# Shaping a helical minibinder against a Rhodococcus NTF2 family protein

The target, a nuclear transport factor 2 family protein from Rhodococcus, or possibly one domain of it: MHNNEQAVRALYNAWNVRDLTAWVDAFTPDATWTNVPSGENFTGPEGMEQNYTNWNVPFPDGQVIDITVLSGDDFAVAQFTSSGINKGPMPTANGTVPATNKALAVPFCDVHRLIDGRISATHRYWDNASVIDALGL

The starting binder, 85 residues long: MSDDDEFTLDDLRELSKRMRKLHKQIFDLLDEMRDDFSGSSDDGDDDESEKREYFEEILALADQYEHYNRKYRKLLKKYEKKQKS

Predicted structure:
């Protein structure tokens, strides 16, 4: 029996300590990730690395904190605070915006599907208006 | 500002309000699940079924969020294009 809560918490720990190898290894080979407010979609190991990079470039010291996880046999849902200072450039629909140097502390929700203790699909939700307001965009 | 621009801004505000409400509902549900499943050993035999009910409710709220978000993004794109002309 796989402990899906432990698998999901390990994903967030991999991010928090910037272990890209552990981040990618948390997923099945054909895994998908959707950042729902932006519409970004990623597939496979290269996609998981790109998603990681898309968060790490604008928030190189960003941390996920206050993590709550509900898990079952083939799913997990996580709630956490996405915290950090916007120290790097941010891609937007109108081009790349320079770093704002403003702090972010916004609740996020991840909905995960899992197969044999590895994540096979993630949909990530946040209130994008709160992010825009926090960063002065 | 034209009347069309004002109606478009009102629609964007209403969609944003609905999405924010759905986001809050998802988080309220997660808080409820945390309270229901933390520290209790007596519910272990049927926890999966109850956890799955919460999960399905979260998925239903998430589907509604994605519906409004797609409308919001389409409408925002139209508004931004109009402002450039």
């Amino acid at each position: 029996m796989h402990n899906n809560e432990q698998a999901v918490r390990a994903l967030y720990n991999a991010w928090n300590v910037r272990d890209l190898t552990a981040w990618v290894d948390a997923f099945t080979p054909d895994a998908t990730w959707t950042n729902v407010p932006s519409g970004e979609n990623f597939t496979g190991p290269e996609g998981m690395e790109q998603n990681y990079t898309n968060w790490n470039v604008p928030f190189p010291d960003g941390q996920v904190i206050d993590i709550t996880v509900l898990s079952g046999d083939d799913f997990a849902v996580a709630q956490f605070t996405s915290s950090g200072i916007n120290k790097g450039p941010m891609p937007t629909a109108n081009g790349t915006v320079p770093a704002t140097n403003k702090a972010l502390a916004v609740p996020f929700c991840d909905v995960h599907r899992l197969i044999d203790g590895r994540i096979s699909a993630t949909h990530r939700y946040w209130d994008n208006a709160s992010v825009i307001d926090a960063l002065g965009l | 500002m034209s009347d069309d621009d004002e109606f478009t801004l009102d629609d964007l505000r209403e969609l944003s309000k609905r999405m924010r409400k759905l986001h809050k509902q998802i988080f309220d549900l997660l808080d409820e699940m945390r309270d229901d499943f933390s520290g209790s050993s007596d519910d272990g035999d049927d926890d999966e079924s109850e956890k799955r009910e919460y999960f399905e409710e979260i998925l239903a709220l998430a589907d509604q969020y994605e519906h409004y978000n797609r409308k919001y993004r389409k409408l925002l794109k139209k508004y931004e294009k109009k402002q450039k002309s």

The site lies largely on target strands, which present Leu70, Phe75, Val77, Cys109, Val111 and Tyr125 alongside polar Gln79 and charged Arg113. Loops add Val36, Asp73, Asp74 and Asp127. The binder meets this surface with two helices.

Every structure and binding outcome described here is computed, not measured. Each round makes swaps in the parent sequence, meaning the best design up to that point.

## Round 1: Y65F/N69A

Q: What happens when two polar groups leave binder helix 2?

A: Y65F/N69A brings a predicted gain and becomes the parent sequence. Tyr65 and Asn69 give up hydrogen bonds to the target backbone at Trp126 and Val36, respectively. Phe65 still rests against target Val36 and Tyr125, Ala69 contacts Val36, and binder Arg73 now bonds to the Val36 backbone. Nonpolar packing may suit this patch, though neither swap can take sole credit.

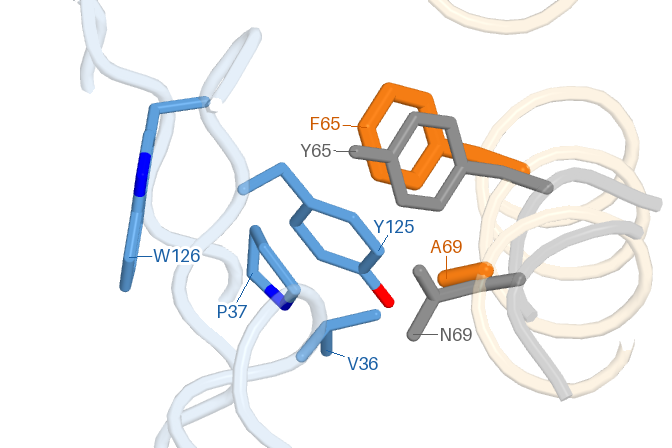
Y65F/N69A near target Val36, Pro37, Tyr125 and Trp126, with old side chains gray, new ones orange and target residues blue. The close-ups each come from a single predicted structure, whose polar contacts are dashed; the text goes by what most predictions agree on, which may be fewer bonds.

## Round 2: F27Q

Q: How does an amide compare with a ring at position 27 of helix 1?

A: F27Q scores above the parent sequence and is carried forward. Phe27 touches only target Gln79, whereas Gln27 reaches Pro107 as well. A flexible polar side chain plausibly fits well beside the target's own glutamine.

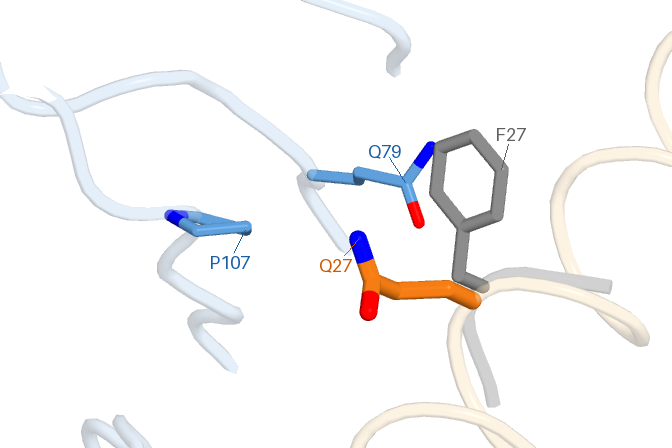
F27Q beside target Gln79 and Pro107.

## Round 3: H23V/E48Y

Q: What follows from valine in helix 1 and tyrosine in helix 2?

A: H23V/E48Y produces a large predicted loss and is dropped. His23 lies against target Pro107 and Phe108, while the smaller Val23 contacts Trp126 instead. Glu48 packs against target Gly72 and Asp73 and bonds to the Asp73 backbone, but Tyr48 only grazes that residue. Either change could be responsible.

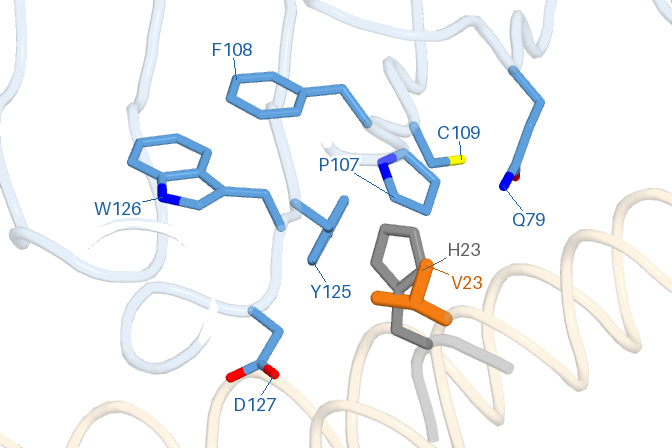
H23V among target Pro107, Phe108, Tyr125 and Trp126.

## Round 4: E48Y/E66P

Q: And if Tyr48 is paired with a proline in the same helix?

A: E48Y/E66P scores far below the parent sequence. The complex cannot be modelled reliably, so nothing can be said about what replaces Glu48's loop contacts or Glu66's packing on target Val36. Proline lacks the backbone NH a helix needs and may distort helix 2, but Tyr48 is also a suspect.

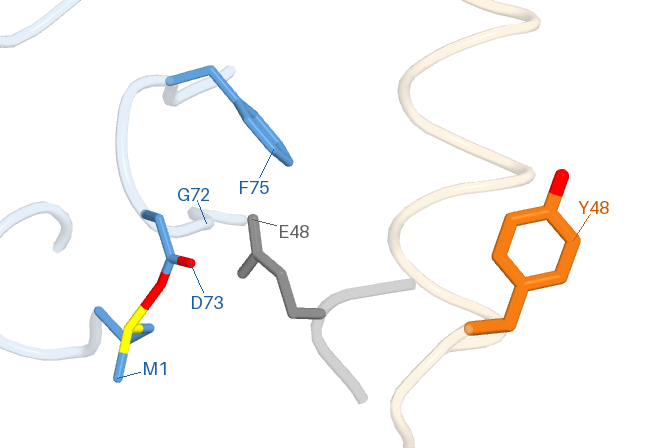
E48Y laid onto the earlier design's pose, near target Gly72, Asp73 and Phe75.

## Round 5: Q27W/A69N

Q: What do tryptophan at 27 and a return to asparagine at 69 do?

A: Q27W/A69N is predicted to be tolerated, without displacing the parent sequence. Trp27 keeps the glutamine's contacts and adds target Phe80. Asn69 recovers its bond to the target Val36 backbone, while binder Arg73 loses its own. These effects may cancel, and evidently a ring at 27 can be accommodated.

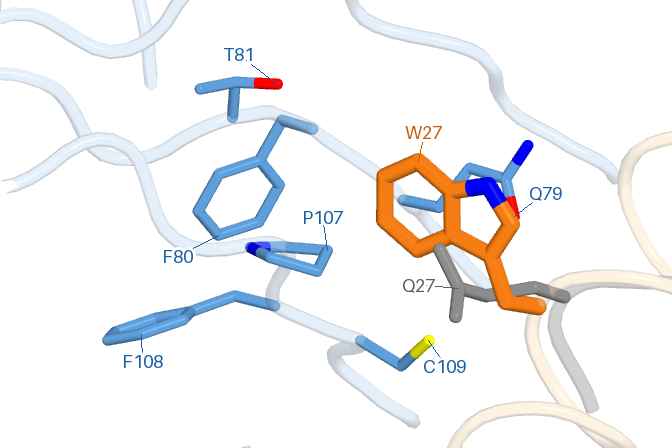
Q27W near target Gln79, Phe80 and Pro107.

## Round 6: R34F/R73M

Q: How does the binder fare with two arginines made hydrophobic?

A: R34F/R73M is predicted to be damaging and is set aside. In helix 1, Phe34 spreads over target Thr68, Val69 and Leu70 but cannot make Arg34's hydrogen bond to Thr68. In helix 2, Met73 merely brushes the target loop where Arg73 bonds to the backbone of Val36 and Pro37. The added packing apparently does not repay the lost polar contacts.

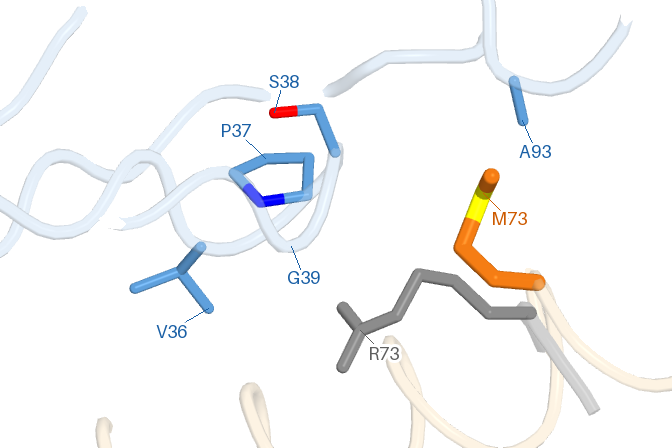
R73M beside target Val36, Pro37, Ser38 and Gly39.

## Round 7: L30F/R52P

Q: What comes of a larger side chain in helix 1 and a proline in helix 2?

A: The result of L30F/R52P is a predicted loss, so the parent sequence stays. Phe30 extends Leu30's contacts with target Val77 and Gln79 to Thr68, Ala78 and Cys109. Pro52 loses Arg52's salt bridge to target Asp74 and its packing on Phe75, and binder Glu48 lets go of that loop too. The proline is a plausible cause, leaving Phe30's own effect unknown.

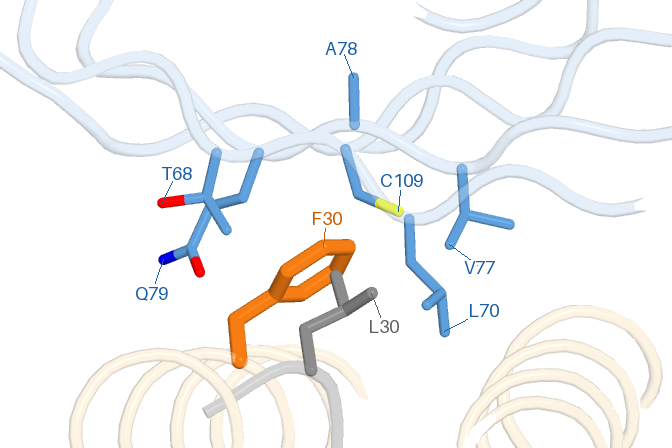
L30F among target Thr68, Val77, Ala78, Gln79 and Cys109.

## Round 8: D31T

Q: What does threonine do in place of helix 1's Asp31?

A: D31T scores level with the parent sequence, which is retained. Asp31 hydrogen-bonds to target Gln79, while Thr31 has no lasting contact. That bond seems to contribute little, perhaps because water can satisfy the same groups.

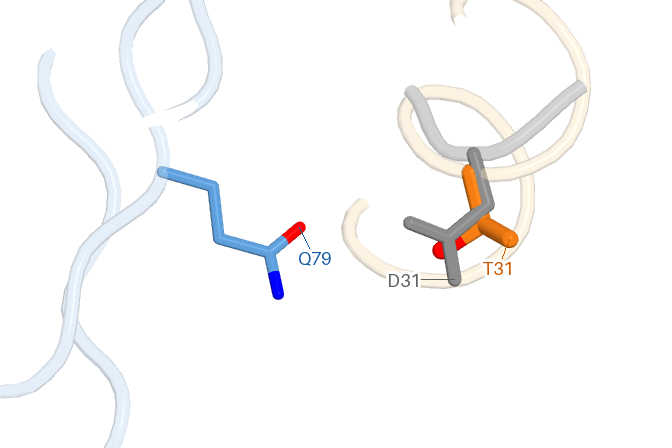
D31T near target Gln79.

## Round 9: E48D/L59E

Q: What if one acid in helix 2 is shortened and another is introduced?

A: E48D/L59E is predicted to be advantageous and becomes the parent sequence. Glu48 sits close to the like charge of target Asp73; Asp48 withdraws from the loop, and binder Arg52 gains a salt bridge to Asp73. Leu59 only skims target Val111 and Arg113, whereas Glu59 forms a salt bridge with Arg113. Better charge matching is the likely explanation, though the swaps are not tested separately.

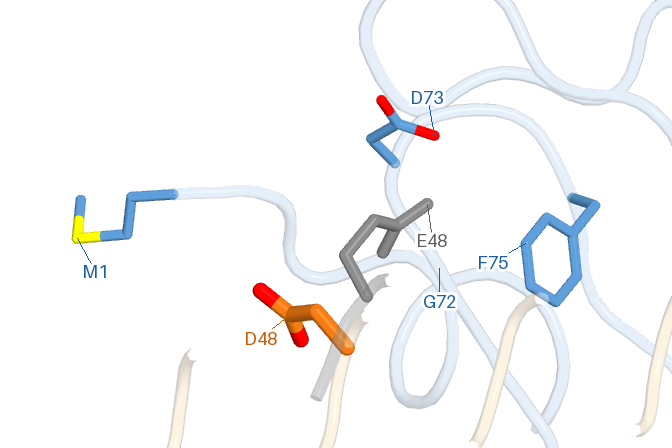
E48D near target Gly72, Asp73 and Phe75.

## Round 10: L30A/D31T

Q: How does Thr31 behave with an alanine next door?

A: L30A/D31T suffers a large predicted loss and is discarded. Leu30 covers target Leu70, Val77 and Gln79, but Ala30 reaches only Gln79. Thr31 preserves Asp31's bond to that glutamine. Since D31T alone was tolerated in an earlier parent sequence, the missing hydrophobic bulk at 30 is the probable cause.

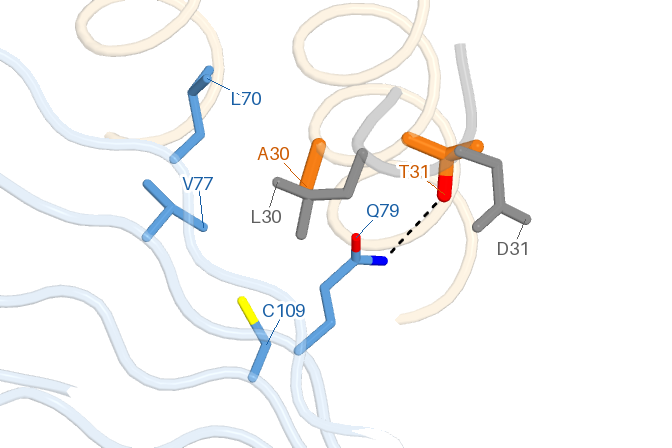
L30A/D31T facing target Leu70, Val77 and Gln79.

## Round 11: A62F

Q: What happens when helix 2's Ala62 grows into a phenylalanine?

A: A62F is predicted to be severely damaging and is not kept. Ala62 sits against target Tyr125; Phe62 also reaches Cys109 and Val111, while binder Asp31 loses its bond to Gln79. The contacts alone do not explain so large a drop. The ring may be too bulky to let the helices settle closely.

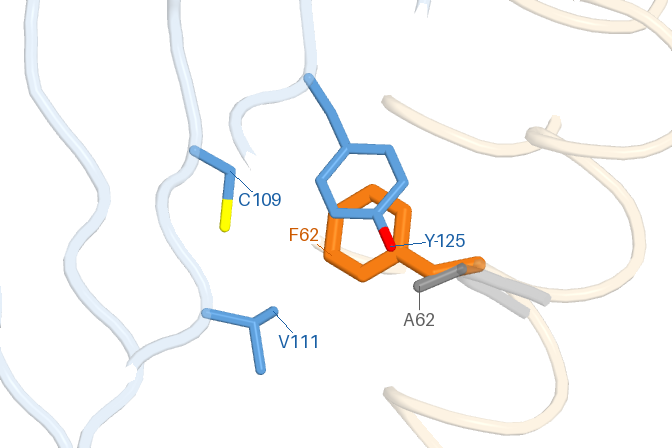
A62F among target Cys109, Val111 and Tyr125.

## Round 12: F55L

Q: How does leucine compare with phenylalanine at position 55 of helix 2?

A: F55L falls far below the parent sequence in the predictions. Phe55 spans target Phe75, Val77 and Arg113, but Leu55 holds only Phe75, and binder Leu30 loses touch with target Leu70. Hydrophobicity alone seems insufficient here, and the ring's breadth probably matters.

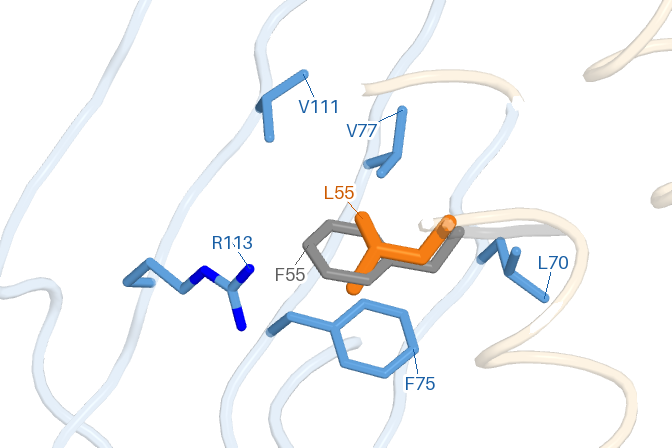
F55L facing target Phe75, Val77 and Arg113.

## Round 13: H23F/F55L

Q: What if Leu55 is combined with phenylalanine at 23?

A: H23F/F55L scores about even with the parent sequence, which stays in place. Leu55 again contacts only target Phe75. However, where His23 touches just target Pro107, Phe23 also packs against Phe108, Tyr125 and Trp126. Comparison with F55L alone shows that H23F makes up the predicted loss, presumably through this aromatic patch.

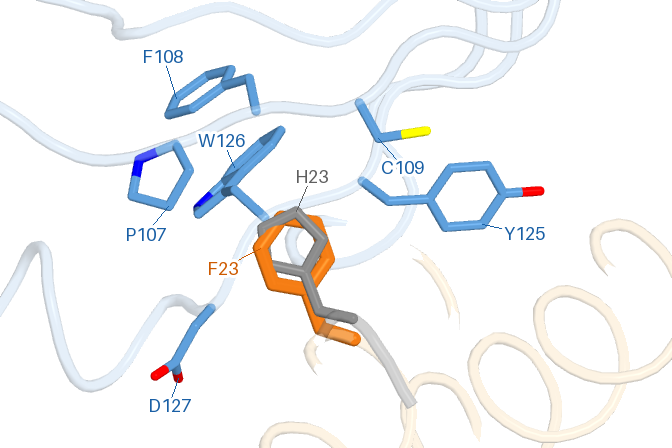
H23F among target Pro107, Phe108, Tyr125 and Trp126.

## Round 14: R52E/A69V

Q: What follows a charge reversal at 52 together with valine at 69?

A: R52E/A69V leads to a steep predicted loss and is dropped. Arg52 forms salt bridges with target Asp73 and Asp74; Glu52 loses both and scarcely reaches Phe75. Val69 adds target Pro37 to the alanine's Val36 contact, while binder Arg73 shifts its backbone bond from Val36 to Ser38. An acid facing an acidic loop is the likelier culprit, though it is not isolated.

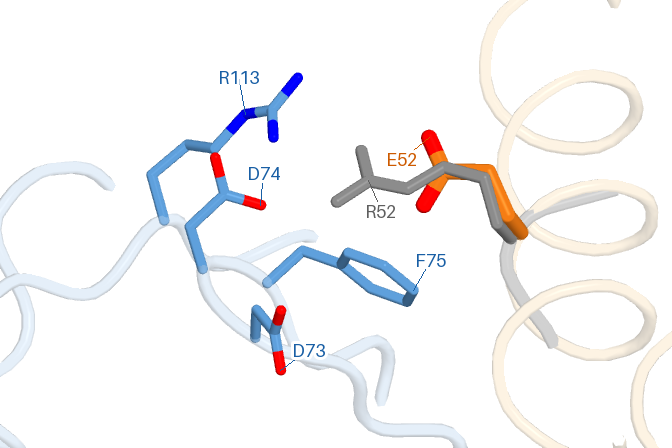
R52E near target Asp73, Asp74, Phe75 and Arg113.

## Round 15: F7R/D31T

Q: How does Thr31 fare with an arginine near the start of helix 1?

A: F7R/D31T gives no predicted change, and the parent sequence remains. Neither Phe7 nor Arg7 engages the target consistently. Thr31 trades Asp31's hydrogen bond for a glancing contact with target Gln79, again suggesting that this bond is dispensable.

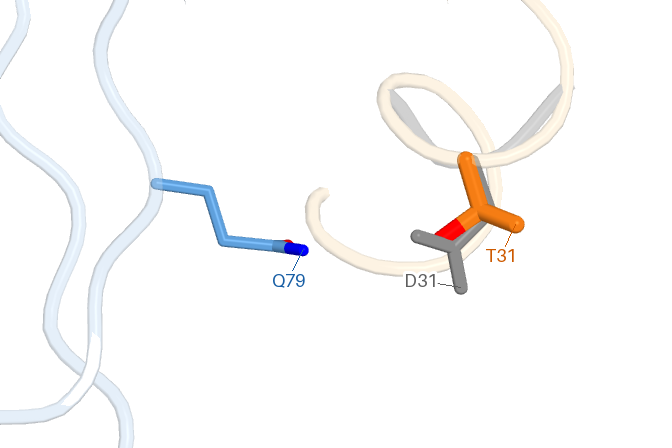
D31T beside target Gln79.

## Round 16: Q27N/F55L

Q: What does a shorter amide at 27 do alongside Leu55?

A: Q27N/F55L scores far below the parent sequence. Asn27 replaces Gln27's packing on target Gln79 and Pro107 with hydrogen bonding to Gln79. Leu55 again misses target Val77 and Arg113, and binder Ile58 also leaves Val77. F55L alone brings a large predicted loss, so Asn27 may be harmless, but it offers no rescue.

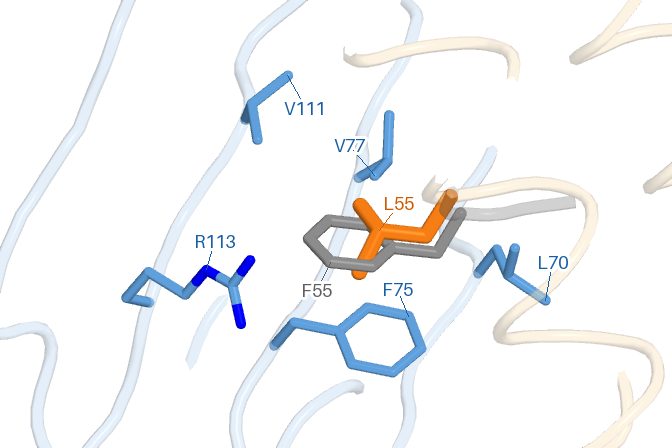
F55L near target Leu70, Phe75, Val77 and Arg113.

## Round 17: F55I

Q: What about isoleucine at 55?

A: F55I is predicted to be highly damaging and is discarded. No trustworthy arrangement of the complex emerges, so its contacts are unknown. Isoleucine branches close to the backbone and may be unable to span target Phe75, Val77 and Arg113 as the ring does.

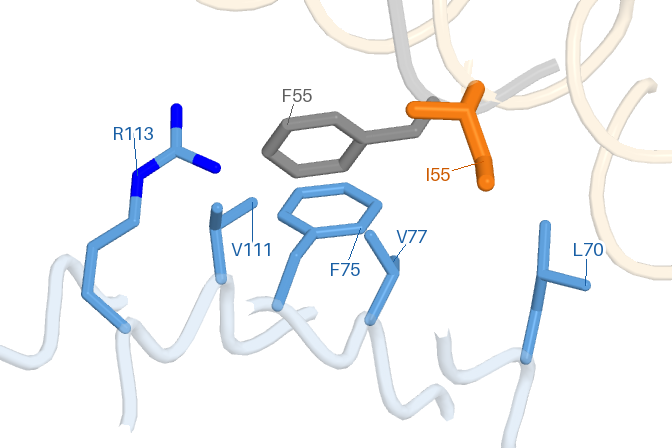
F55I near target Phe75, Val77 and Arg113.

## Round 18: F55V/E66Q

Q: How do valine at 55 and a neutral amide at 66 fare together?

A: With F55V/E66Q the predicted loss is large, and the parent sequence stands. Val55 retains only target Phe75, and Gln66 loosens Glu66's contact with target Val36. Binder His23 and Gln27 also slip off target Pro107. The smaller side chain at 55 fits the earlier pattern, though Gln66 may contribute.

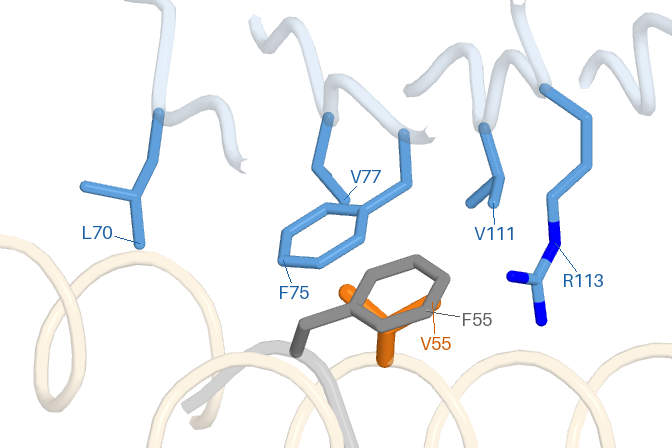
F55V facing target Phe75, Val77 and Arg113.

## The resulting design

The best design comes from round 9 and carries F27Q/E48D/L59E/Y65F/N69A. It scores far above the start, and its interface is predicted with confidence.

Its sequence: MSDDDEFTLDDLRELSKRMRKLHKQIQDLLDEMRDDFSGSSDDGDDDDSEKREYFEEIEALADQFEHYARKYRKLLKKYEKKQKS

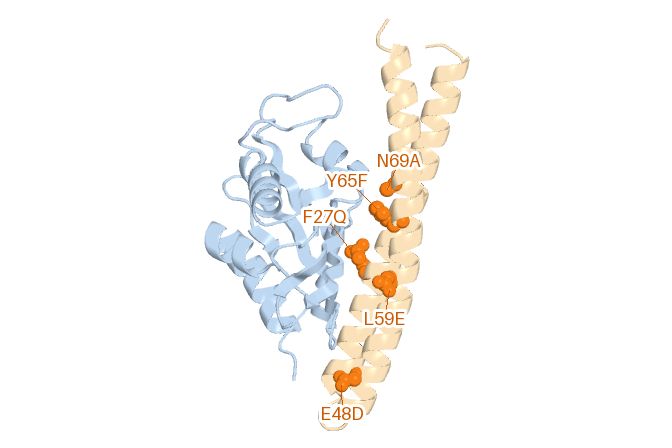
The whole final complex, with the target pale blue, the binder pale orange and side chains that differ from the start as orange spheres.

## What this target wants from a binder

The predictions favor a hydrophobic center on the target's strands: binder Phe55 across Phe75, Val77 and Arg113, and binder Leu30 over Leu70 and Val77. They also favor small Ala62 against target Tyr125, the Phe65/Ala69 pair near target Val36, and glutamine over phenylalanine at 27. Phenylalanine at 23 looks promising, but is tested only alongside Leu55.

Around this center, the predictions favor complementary charges, with binder Arg52 facing target Asp73 and Asp74, Glu59 facing target Arg113, and a short Asp48 staying clear of the acidic loop. Binder Arg34 and Arg73 appear worth keeping for their hydrogen bonds, while positions 7 and 31 seem permissive.

The clearest things to avoid are a smaller aliphatic side chain at 55 and a bulky ring at 62. Paired swaps also argue against alanine at 30, an acid at 52, tyrosine at 48 and proline within helix 2.